The starting design is a nanobody that rests its three CDR loops, and some of its framework, against a largely helical face of an acylphosphatase-like domain-containing protein from the TACK group of archaea.

Target: MKKKIVLEGEKVNEILYKTFLLEKAESLNLRGLYVKDEDKKVEVFIEGEVLDIGRFTSEVEAGKYGVGAKIVKVEDYYGNVMKLESFYRILVLQYLAKIYDTVKENKY

Starting design: QVQLVESGGGLVQAGGSLRLSCGASGTISSFFSIGWYRQASGKQRELVASIVLFVGKIYADSVKGRFTISRDNAKNTVYLQMNSLKPEDTAVYYCKAMAMEDLRLRSYWGQGTQVTVSS

Backbone model:
């Protein structure tokens, strides 16, 4: 099963919130996760078993994790959802880019 | 190959404090994330706190301001300092690490340590 979840919130675009989403997806044995940035919202694409997707959606709806996330929309999705490992690599690159920018600004 | 061993659980009065420790047999610096989950009787396991790539710290809203996650690379250990404990914090606490190994995300779990908070 594949779903698209649209989330709004002040901090839903932050890398730590996307990392929380990866932690939950992995802990619930989802097969796929991708988080696409929009202004003040994200589109969250998930793939997995029906019960696990339900648990993920409930955690996102109940879990506040300091970002004030609100589910705006949940719909069926028919495209491809990247594997958790692929999204993991995207997050690692984003962390490395933040570290690189910090080092460059310090000129050493 | 990686083993996680929790310690520091026990019985404590409400308002008290405990410090949980998680010793890892592998290098902590090799994990994407390492942290703590908990499972109360009859409930789903939930994320309590996690350290991501040594720079990010995630906390559940229910513990923010009361619990602090930290690490000591010299001791290869991750700590959860739990202050202002409430009966609702009663659970089995699990250390969990997540890493990329052989092109797969892998999870490592400790056996758990019981924390009981009496009123």
């Amino acid at each position: 099963m594949k779903k698209k979840i649209v989330l709004e919130g002040e901090k839903v675009n932050e890398i730590l919130y996307k990392t929380f989403l990866l932690e939950k997806a992995e802990s619930l044995n989802l097969r796929g996760l991708y988080v696409k940035d929009e202004d003040k919202k994200v589109e969250v694409f998930i793939e997995g078993e029906v019960l696990d997707i339900g648990r993920f959606t409930s955690e996102v709806e109940a879990g506040k994790y300091g970002v004030g996330a609100k589910i705006v929309k949940v719909e069926d999705y028919y495209g491809n959802v990247m594997k958790l490992e692929s999204f993991y690599r995207i997050l690692v690159l984003q962390y490395l880019a933040k570290i690189y920018d910090t080092v460059k600004e310090n000129k050493y | 190959q990686v083993q996680l061993v929790e310690s520091g659980g026990g019985l404590v009065q409400a308002g008290g404090s405990l410090r949980l420790s998680c010793g890892a047999s592998g290098t902590i610096s090799s994990f994407f994330s390492i942290g703590w989950y908990r499972q109360a009787s009859g409930k789903q396991r939930e994320l309590v706190a996690s350290i991501v790539l040594f720079v990010g710290k995630i906390y559940a809203d229910s513990v923010k301001g009361r619990f602090t996650i930290s690490r000591d690379n010299a001791k290869n250990t991750v700590y959860l300092q739990m202050n202002s404990l409430k009966p609702e914090d009663t659970a089995v606490y699990y250390c969990k690490a997540m890493a990329m190994e052989d092109l797969r995300l892998r999870s490592y779990w400790g056996q758990g340590t019981q924390v009981t908070v009496s009123s």

Residues are numbered sequentially along each chain, not by an antibody scheme. All structures and binding effects here, however plausible, are computed and not measured.

The binder's CDR1 and CDR2 cover target T19 and Y95, while CDR3 lies against target L22, L84, E85 and Y88. Binder S33, Y37, K96 and S107 make polar contacts with the target's acidic E23 and E26. Every mutation is in the binder, and each mutant is built from and compared with the best design so far.

What happens with S to N at position 50 and R to N at position 104? Framed by CDR2 and CDR3 respectively, the old residues only graze target E23 and E85.

Result: The mutant is predicted to bind far worse, and is dropped. It has no reliable pose, and such faint contacts explain neither the loss nor which mutation causes it.

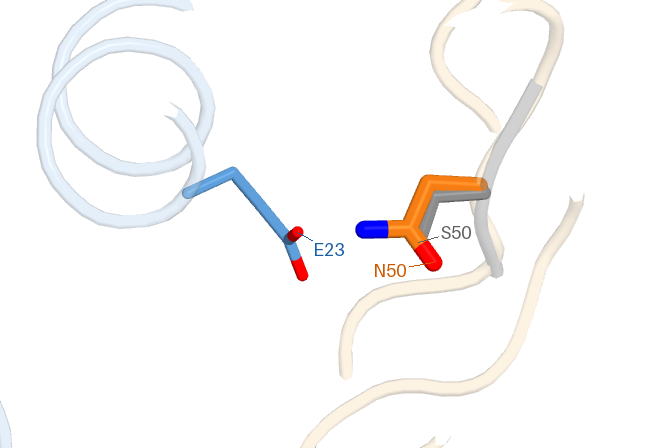
S to N at position 50 near target E23, laid onto the earlier pose, with the old side chain gray, the new one orange and target residues blue. Here and below, any dashes link polar atoms that lie close in one sampled model; the discussion ignores those that don't recur across predictions.

What about V to D at position 55, where the CDR2 valine leans on target Y95?

Result: Predicted binding is worse, so valine stays. The aspartate makes no lasting contact, and binder F32 also loses Y95. A charged group is probably a poor substitute for a nonpolar one against this ring.

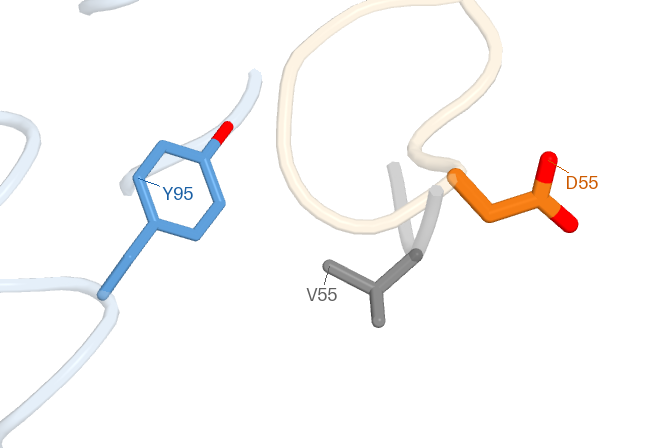
V to D at position 55, with target Y95.

Nearby, the binder's I58 sits against target L16, T19, F20 and Y65. What does I to F at position 58 do?

Result: This mutant is predicted to bind worse and is set aside. No dependable pose emerges, perhaps because a rigid ring fits this hydrophobic patch less well than an aliphatic chain.

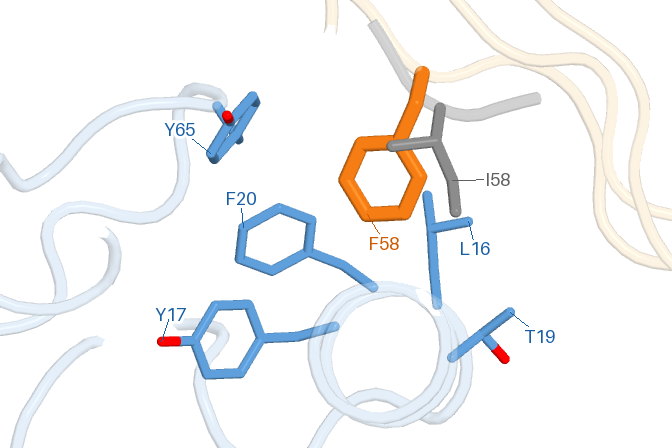
I to F at position 58, with target L16, T19, F20 and Y65.

How does F to D at position 54 fare, given that this CDR2 phenylalanine has no stable contact with the target?

Result: It is predicted to bind better and becomes the best design so far. The aspartate has no stable contact either, though binder S107 gains a backbone hydrogen bond to target E26. The contacts offer no direct explanation, but exchanging an unused greasy ring for a soluble group may suit the loop.

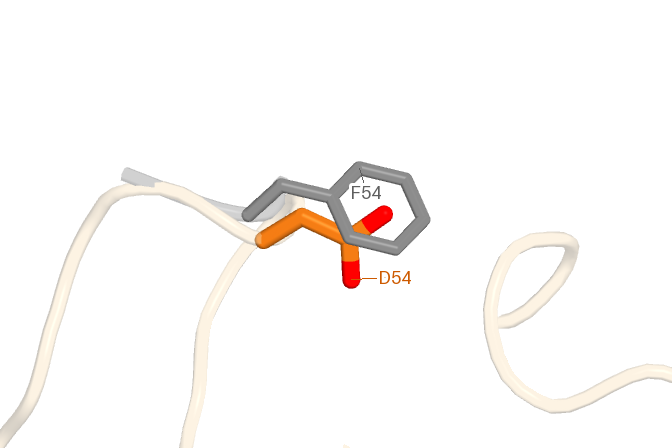
F to D at position 54, with no target residue close enough to draw.

In CDR1, F32 reaches target T19, L22, Y88 and V92. What follows from F to L at position 32?

Result: The mutant is predicted to bind much worse and is not kept. Leucine holds only Y88, and binder L47, V52 and I58 each lose a contact. In this setting, the smaller side chain seems to leave space unfilled.

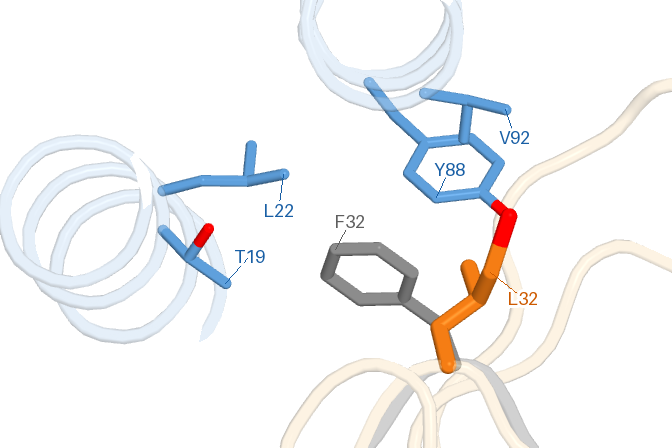
F to L at position 32, with target T19, L22, Y88 and V92.

What of L to Q at position 105? This CDR3 leucine nestles against target L84, E85 and Y88, and its backbone hydrogen-bonds to E85.

Result: Far worse binding is predicted, with no settled pose, so leucine remains. An amide is probably costly to bury where a hydrocarbon sat.

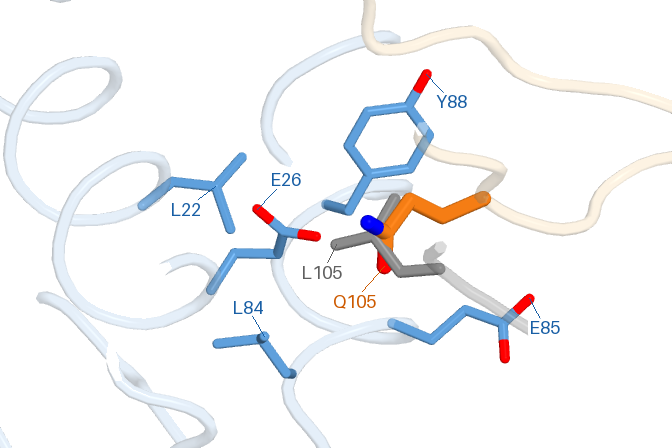
L to Q at position 105, with target L22, L84, E85 and Y88.

Suppose we combine I to L at position 58 with M to F at position 98? The isoleucine touches target T19, F20 and Y65, and the CDR3 methionine touches target L22 and E26.

Result: The pair is predicted to bind better, and both are carried forward. L58 keeps F20 and Y65, while F98 spans L22, E23 and E26. Binder V52 gains target L16 and binder L105 gains L22, although binder F32 loses L22 and Y37 loses its contacts. The ring may cover the helix more fully, but this mutant cannot apportion the credit.

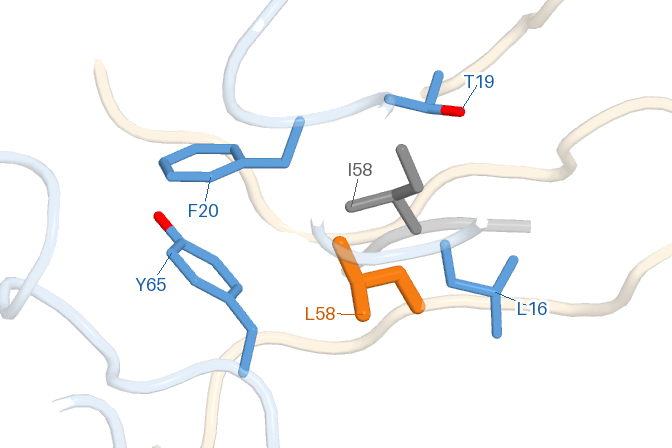
I to L at position 58, with target L16, T19, F20 and Y65.

How does CDR3 take F to I at position 98, L to V at position 103, R to F at position 104 and L to F at position 105? Binder F98 and L105 both press on target L22 and its surroundings, while L103 and R104 skim target E85.

Result: The mutant is predicted to bind far worse and is discarded. No trustworthy pose is found. Reshaping both packing residues may spoil the fit, though no single mutation can be blamed.

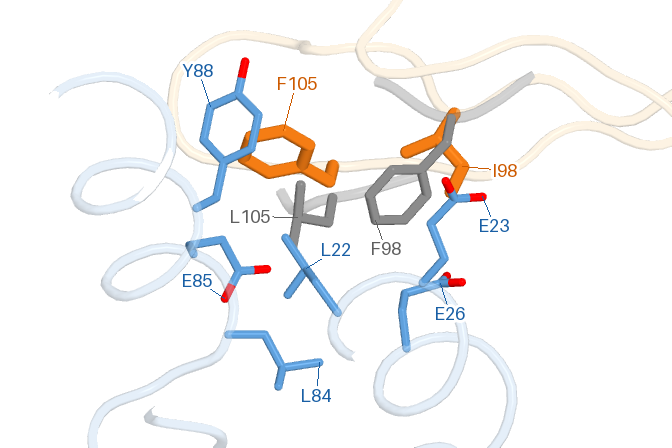
L to F at position 105 and F to I at position 98, laid onto the earlier pose, with target L22, E23, E26, L84, E85 and Y88.

And F to M at position 98, M to V at position 100, L to I at position 105 and S to Y at position 107? The first three old residues cover the surface from target L22 to Y88, and the serine hydrogen-bonds to target E26.

Result: Again the prediction is much worse binding without a clear pose, and none is kept. Packing and a hydrogen bond are altered together, so the cause is unresolved.

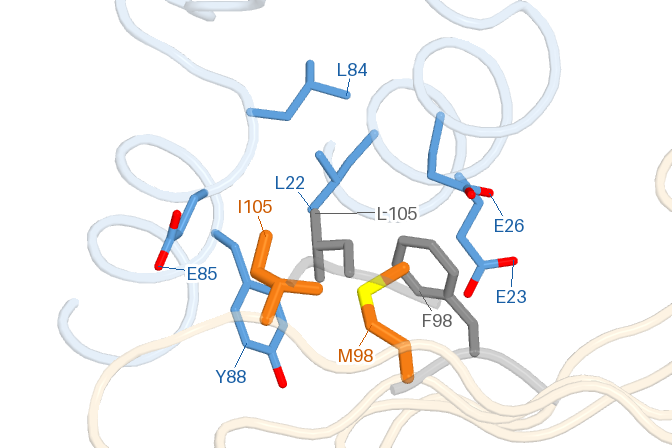
L to I at position 105 and F to M at position 98, with target L22, E23, E26, L84, E85 and Y88.

What comes of F to L at position 32, K to S at position 57, A to V at position 99 and L to G at position 103? Binder F32 now touches target T19 and Y88, K57 brushes target L16, L103 brushes target E85 and R89, and A99 has no steady partner.

Result: This mutant is predicted to bind better, and all four mutations enter the best design so far. L32 retains only Y88, the other three touch little or nothing, and binder A60 and D61 each lose a contact. The contacts do not explain the gain. Leucine at 32 was costly alone, so its effect may depend on its neighbours, or the other mutations may outweigh it.

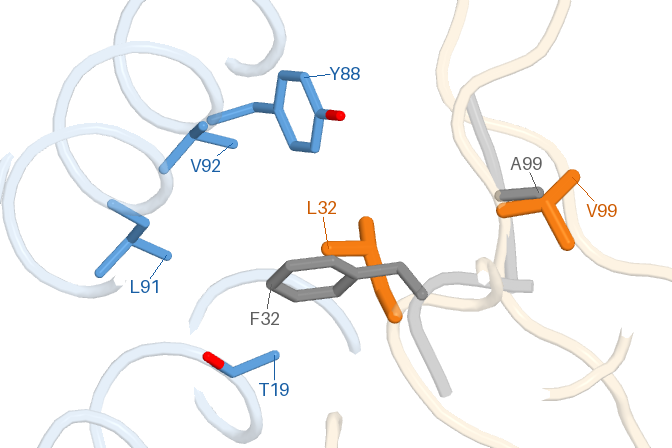
F to L at position 32 and A to V at position 99, with target T19, Y88, L91 and V92.

What if we make R to H at position 104 and L to I at position 105? The arginine hardly meets target E85, whereas the leucine contacts target L22, L84, E85 and Y88 and bonds to E85 through its backbone.

Result: Predicted binding is far worse, and both are dropped. H104 stays peripheral. I105 adds target E26 but loses the backbone bond, and binder L58 loses target Y65, suggesting a shift across the interface.

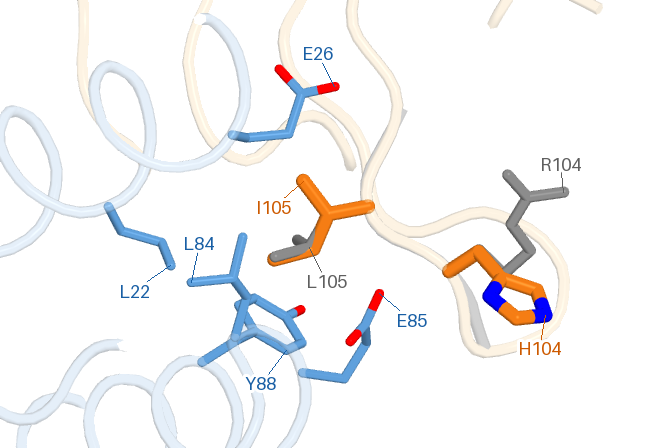
L to I at position 105 and R to H at position 104, with target L22, E26, L84, E85 and Y88.

In CDR2, V52 rests on target L16 and T19. What does V to W at position 52 bring?

Result: It is predicted to bind much worse, so valine stays. Tryptophan additionally reaches target E23, but binder L53 loses target Y95 and L58 loses target Y65. The bulky ring probably pushes its neighbours away.

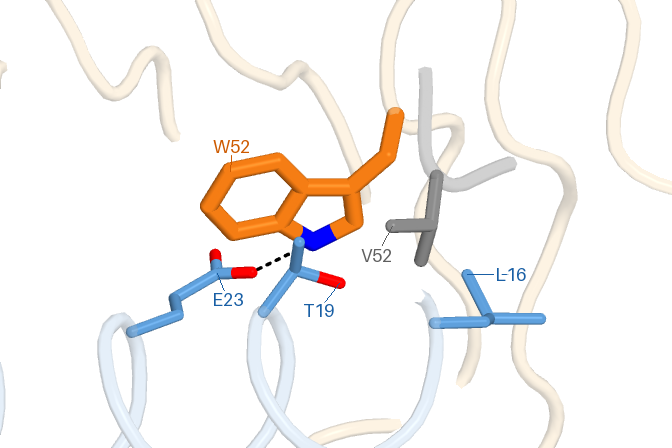
V to W at position 52, with target L16, T19 and E23.

What does F to M at position 98 do alone, replacing the ring that lies on target L22, E23 and E26?

Result: The reversion is predicted to bind far worse and is not adopted. Methionine touches the same residues, and a few contacts appear elsewhere, but binder D54 loses the hydrogen bond and packing it has by now acquired with target Y95. Phenylalanine itself therefore seems to matter, perhaps as a firmer, flatter support.

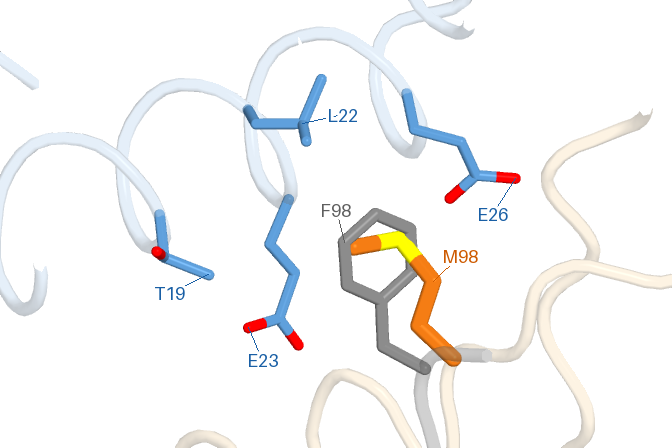
F to M at position 98, with target T19, L22, E23 and E26.

And F to Y at position 98, which adds a hydroxyl to that same ring?

Result: Much worse binding is predicted, and phenylalanine stays. No convincing pose forms. The hydroxyl may lack room or a partner, so being aromatic is apparently not enough.

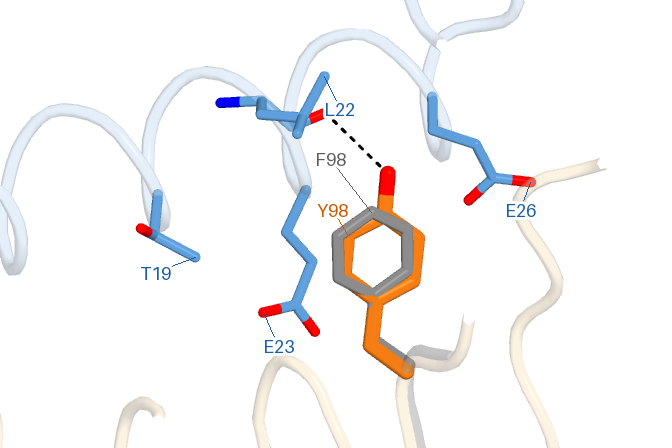
F to Y at position 98, with target T19, L22, E23 and E26.

Binder D54 hydrogen-bonds to target Y95, and binder S107 to target E26. What happens with D to A at position 54 and S to T at position 107?

Result: The pair is predicted to bind far worse and is left behind. Threonine preserves its bond, while alanine touches Y95 but cannot bond through its side chain. That loss is a plausible cause, though the mutations are not separated.

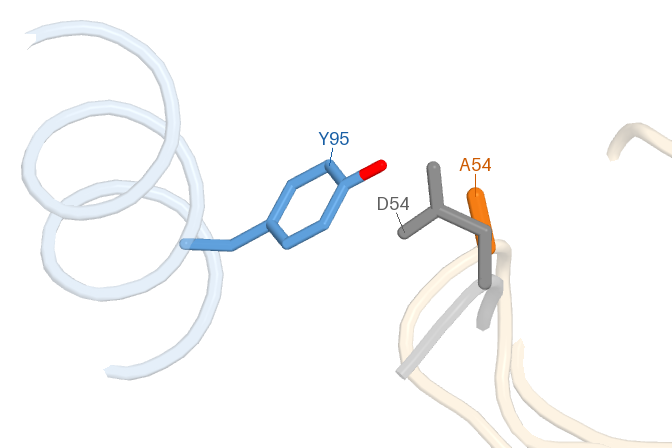
D to A at position 54, with target Y95.

How about S to G at position 33, D to Y at position 54, S to N at position 57 and R to K at position 104? Binder S33 and D54 hydrogen-bond to target E23 and Y95, while S57 and R104 only graze target L16 and E85.

Result: This mutant is predicted to bind much worse, lacks a reliable pose and is dropped. Replacing both hydrogen-bonding residues may be responsible.

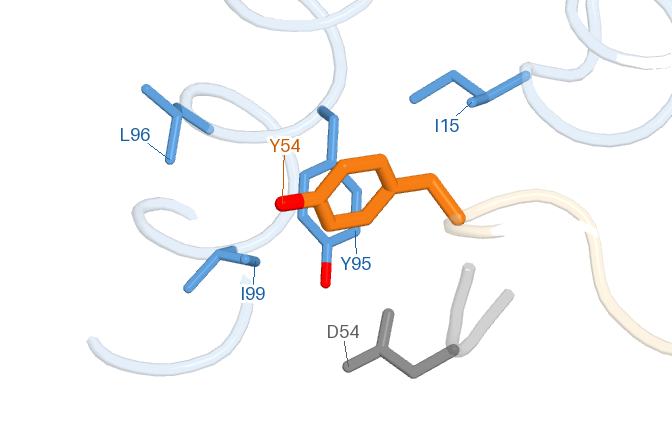
D to Y at position 54, laid onto the earlier pose, with target I15, Y95, L96 and I99.

What does L to I at position 105 do by itself, where leucine meets target L22, L84, E85 and Y88?

Result: Even this isomer is predicted to bind far worse, so leucine is retained. Isoleucine keeps those contacts and the backbone bond, and adds target E26, yet binder V55 loses target L16 and L58 loses target Y65. Branching closer to the backbone may tilt the binder and loosen CDR2.

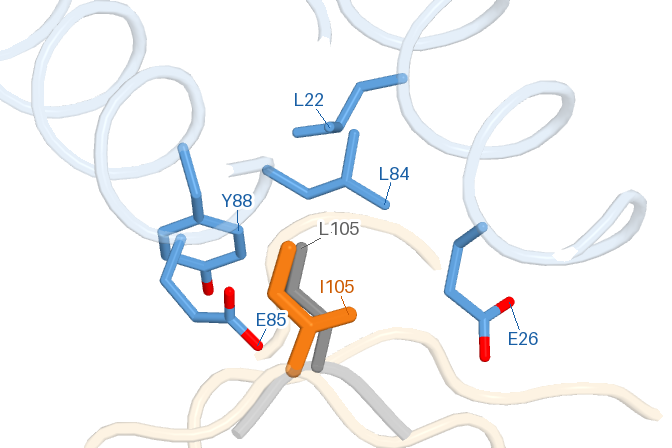
L to I at position 105, with target L22, E26, L84, E85 and Y88.

What follows from D to L at position 54, V to L at position 55, Y to Q at position 59 and F to W at position 98? Binder D54 and V55 share target Y95, V55 also meets target L16, Y59 skims target Y65, and F98 covers target L22, E23 and E26.

Result: The prediction is far worse binding with no dependable pose, and all four are discarded. Extra bulk and the removal of the aspartate could each contribute.

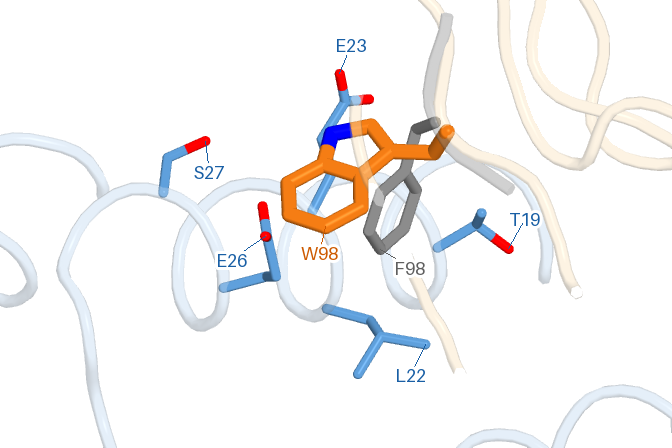
F to W at position 98, laid onto the earlier pose, with target T19, L22, E23, E26 and S27.

What about L to K at position 105, where the leucine lies between target L22, L84, E85 and Y88?

Result: Lysine is predicted to bind much worse and is not kept. No settled pose appears. Despite the nearby glutamates, the site seems to favor leucine's nonpolar shape over a positive charge.

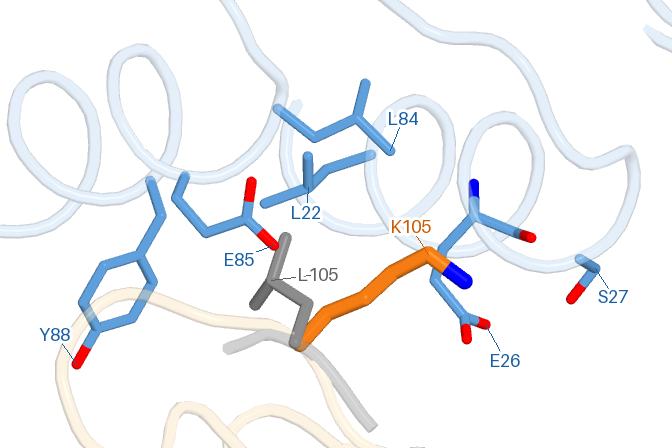
L to K at position 105, laid onto the earlier pose, with target L22, E26, L84, E85 and Y88.

The best design overall is: QVQLVESGGGLVQAGGSLRLSCGASGTISSFLSIGWYRQASGKQRELVASIVLDVGSLYADSVKGRFTISRDNAKNTVYLQMNSLKPEDTAVYYCKAFVMEDGRLRSYWGQGTQVTVSS

It carries L32, D54, S57, L58, F98, V99 and G103. It is predicted to bind far better than the starting design, with a confidently modelled interface.

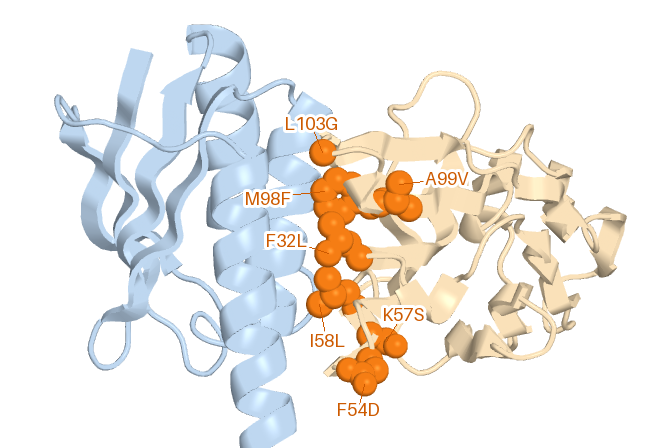
The final complex, with the target pale blue, the binder pale orange and the side chains that differ from the start as orange spheres.

So what does this target want from a binder? In CDR3, the predictions favor phenylalanine at 98 over target L22, E23 and E26, and leucine at 105 against target L22, L84, E85 and Y88, with binder M100 and L32 also meeting Y88. In CDR2, they favor modest aliphatic side chains at 52, 55 and 58 across target L16, T19, F20 and Y65, with binder L53, V55 and a hydrogen-bonding D54 around target Y95. The favored design also keeps binder S33 and K96 paired with target E23, and binder S107 with target E26, though none is tested alone.

The predictions argue against large rings at 52 and 58, aspartate at 55, methionine or tyrosine at 98, and glutamine, lysine or even isoleucine at 105. They favor an exact fit over added bulk, since a side chain that touches more of the target can cost its neighbours their hold.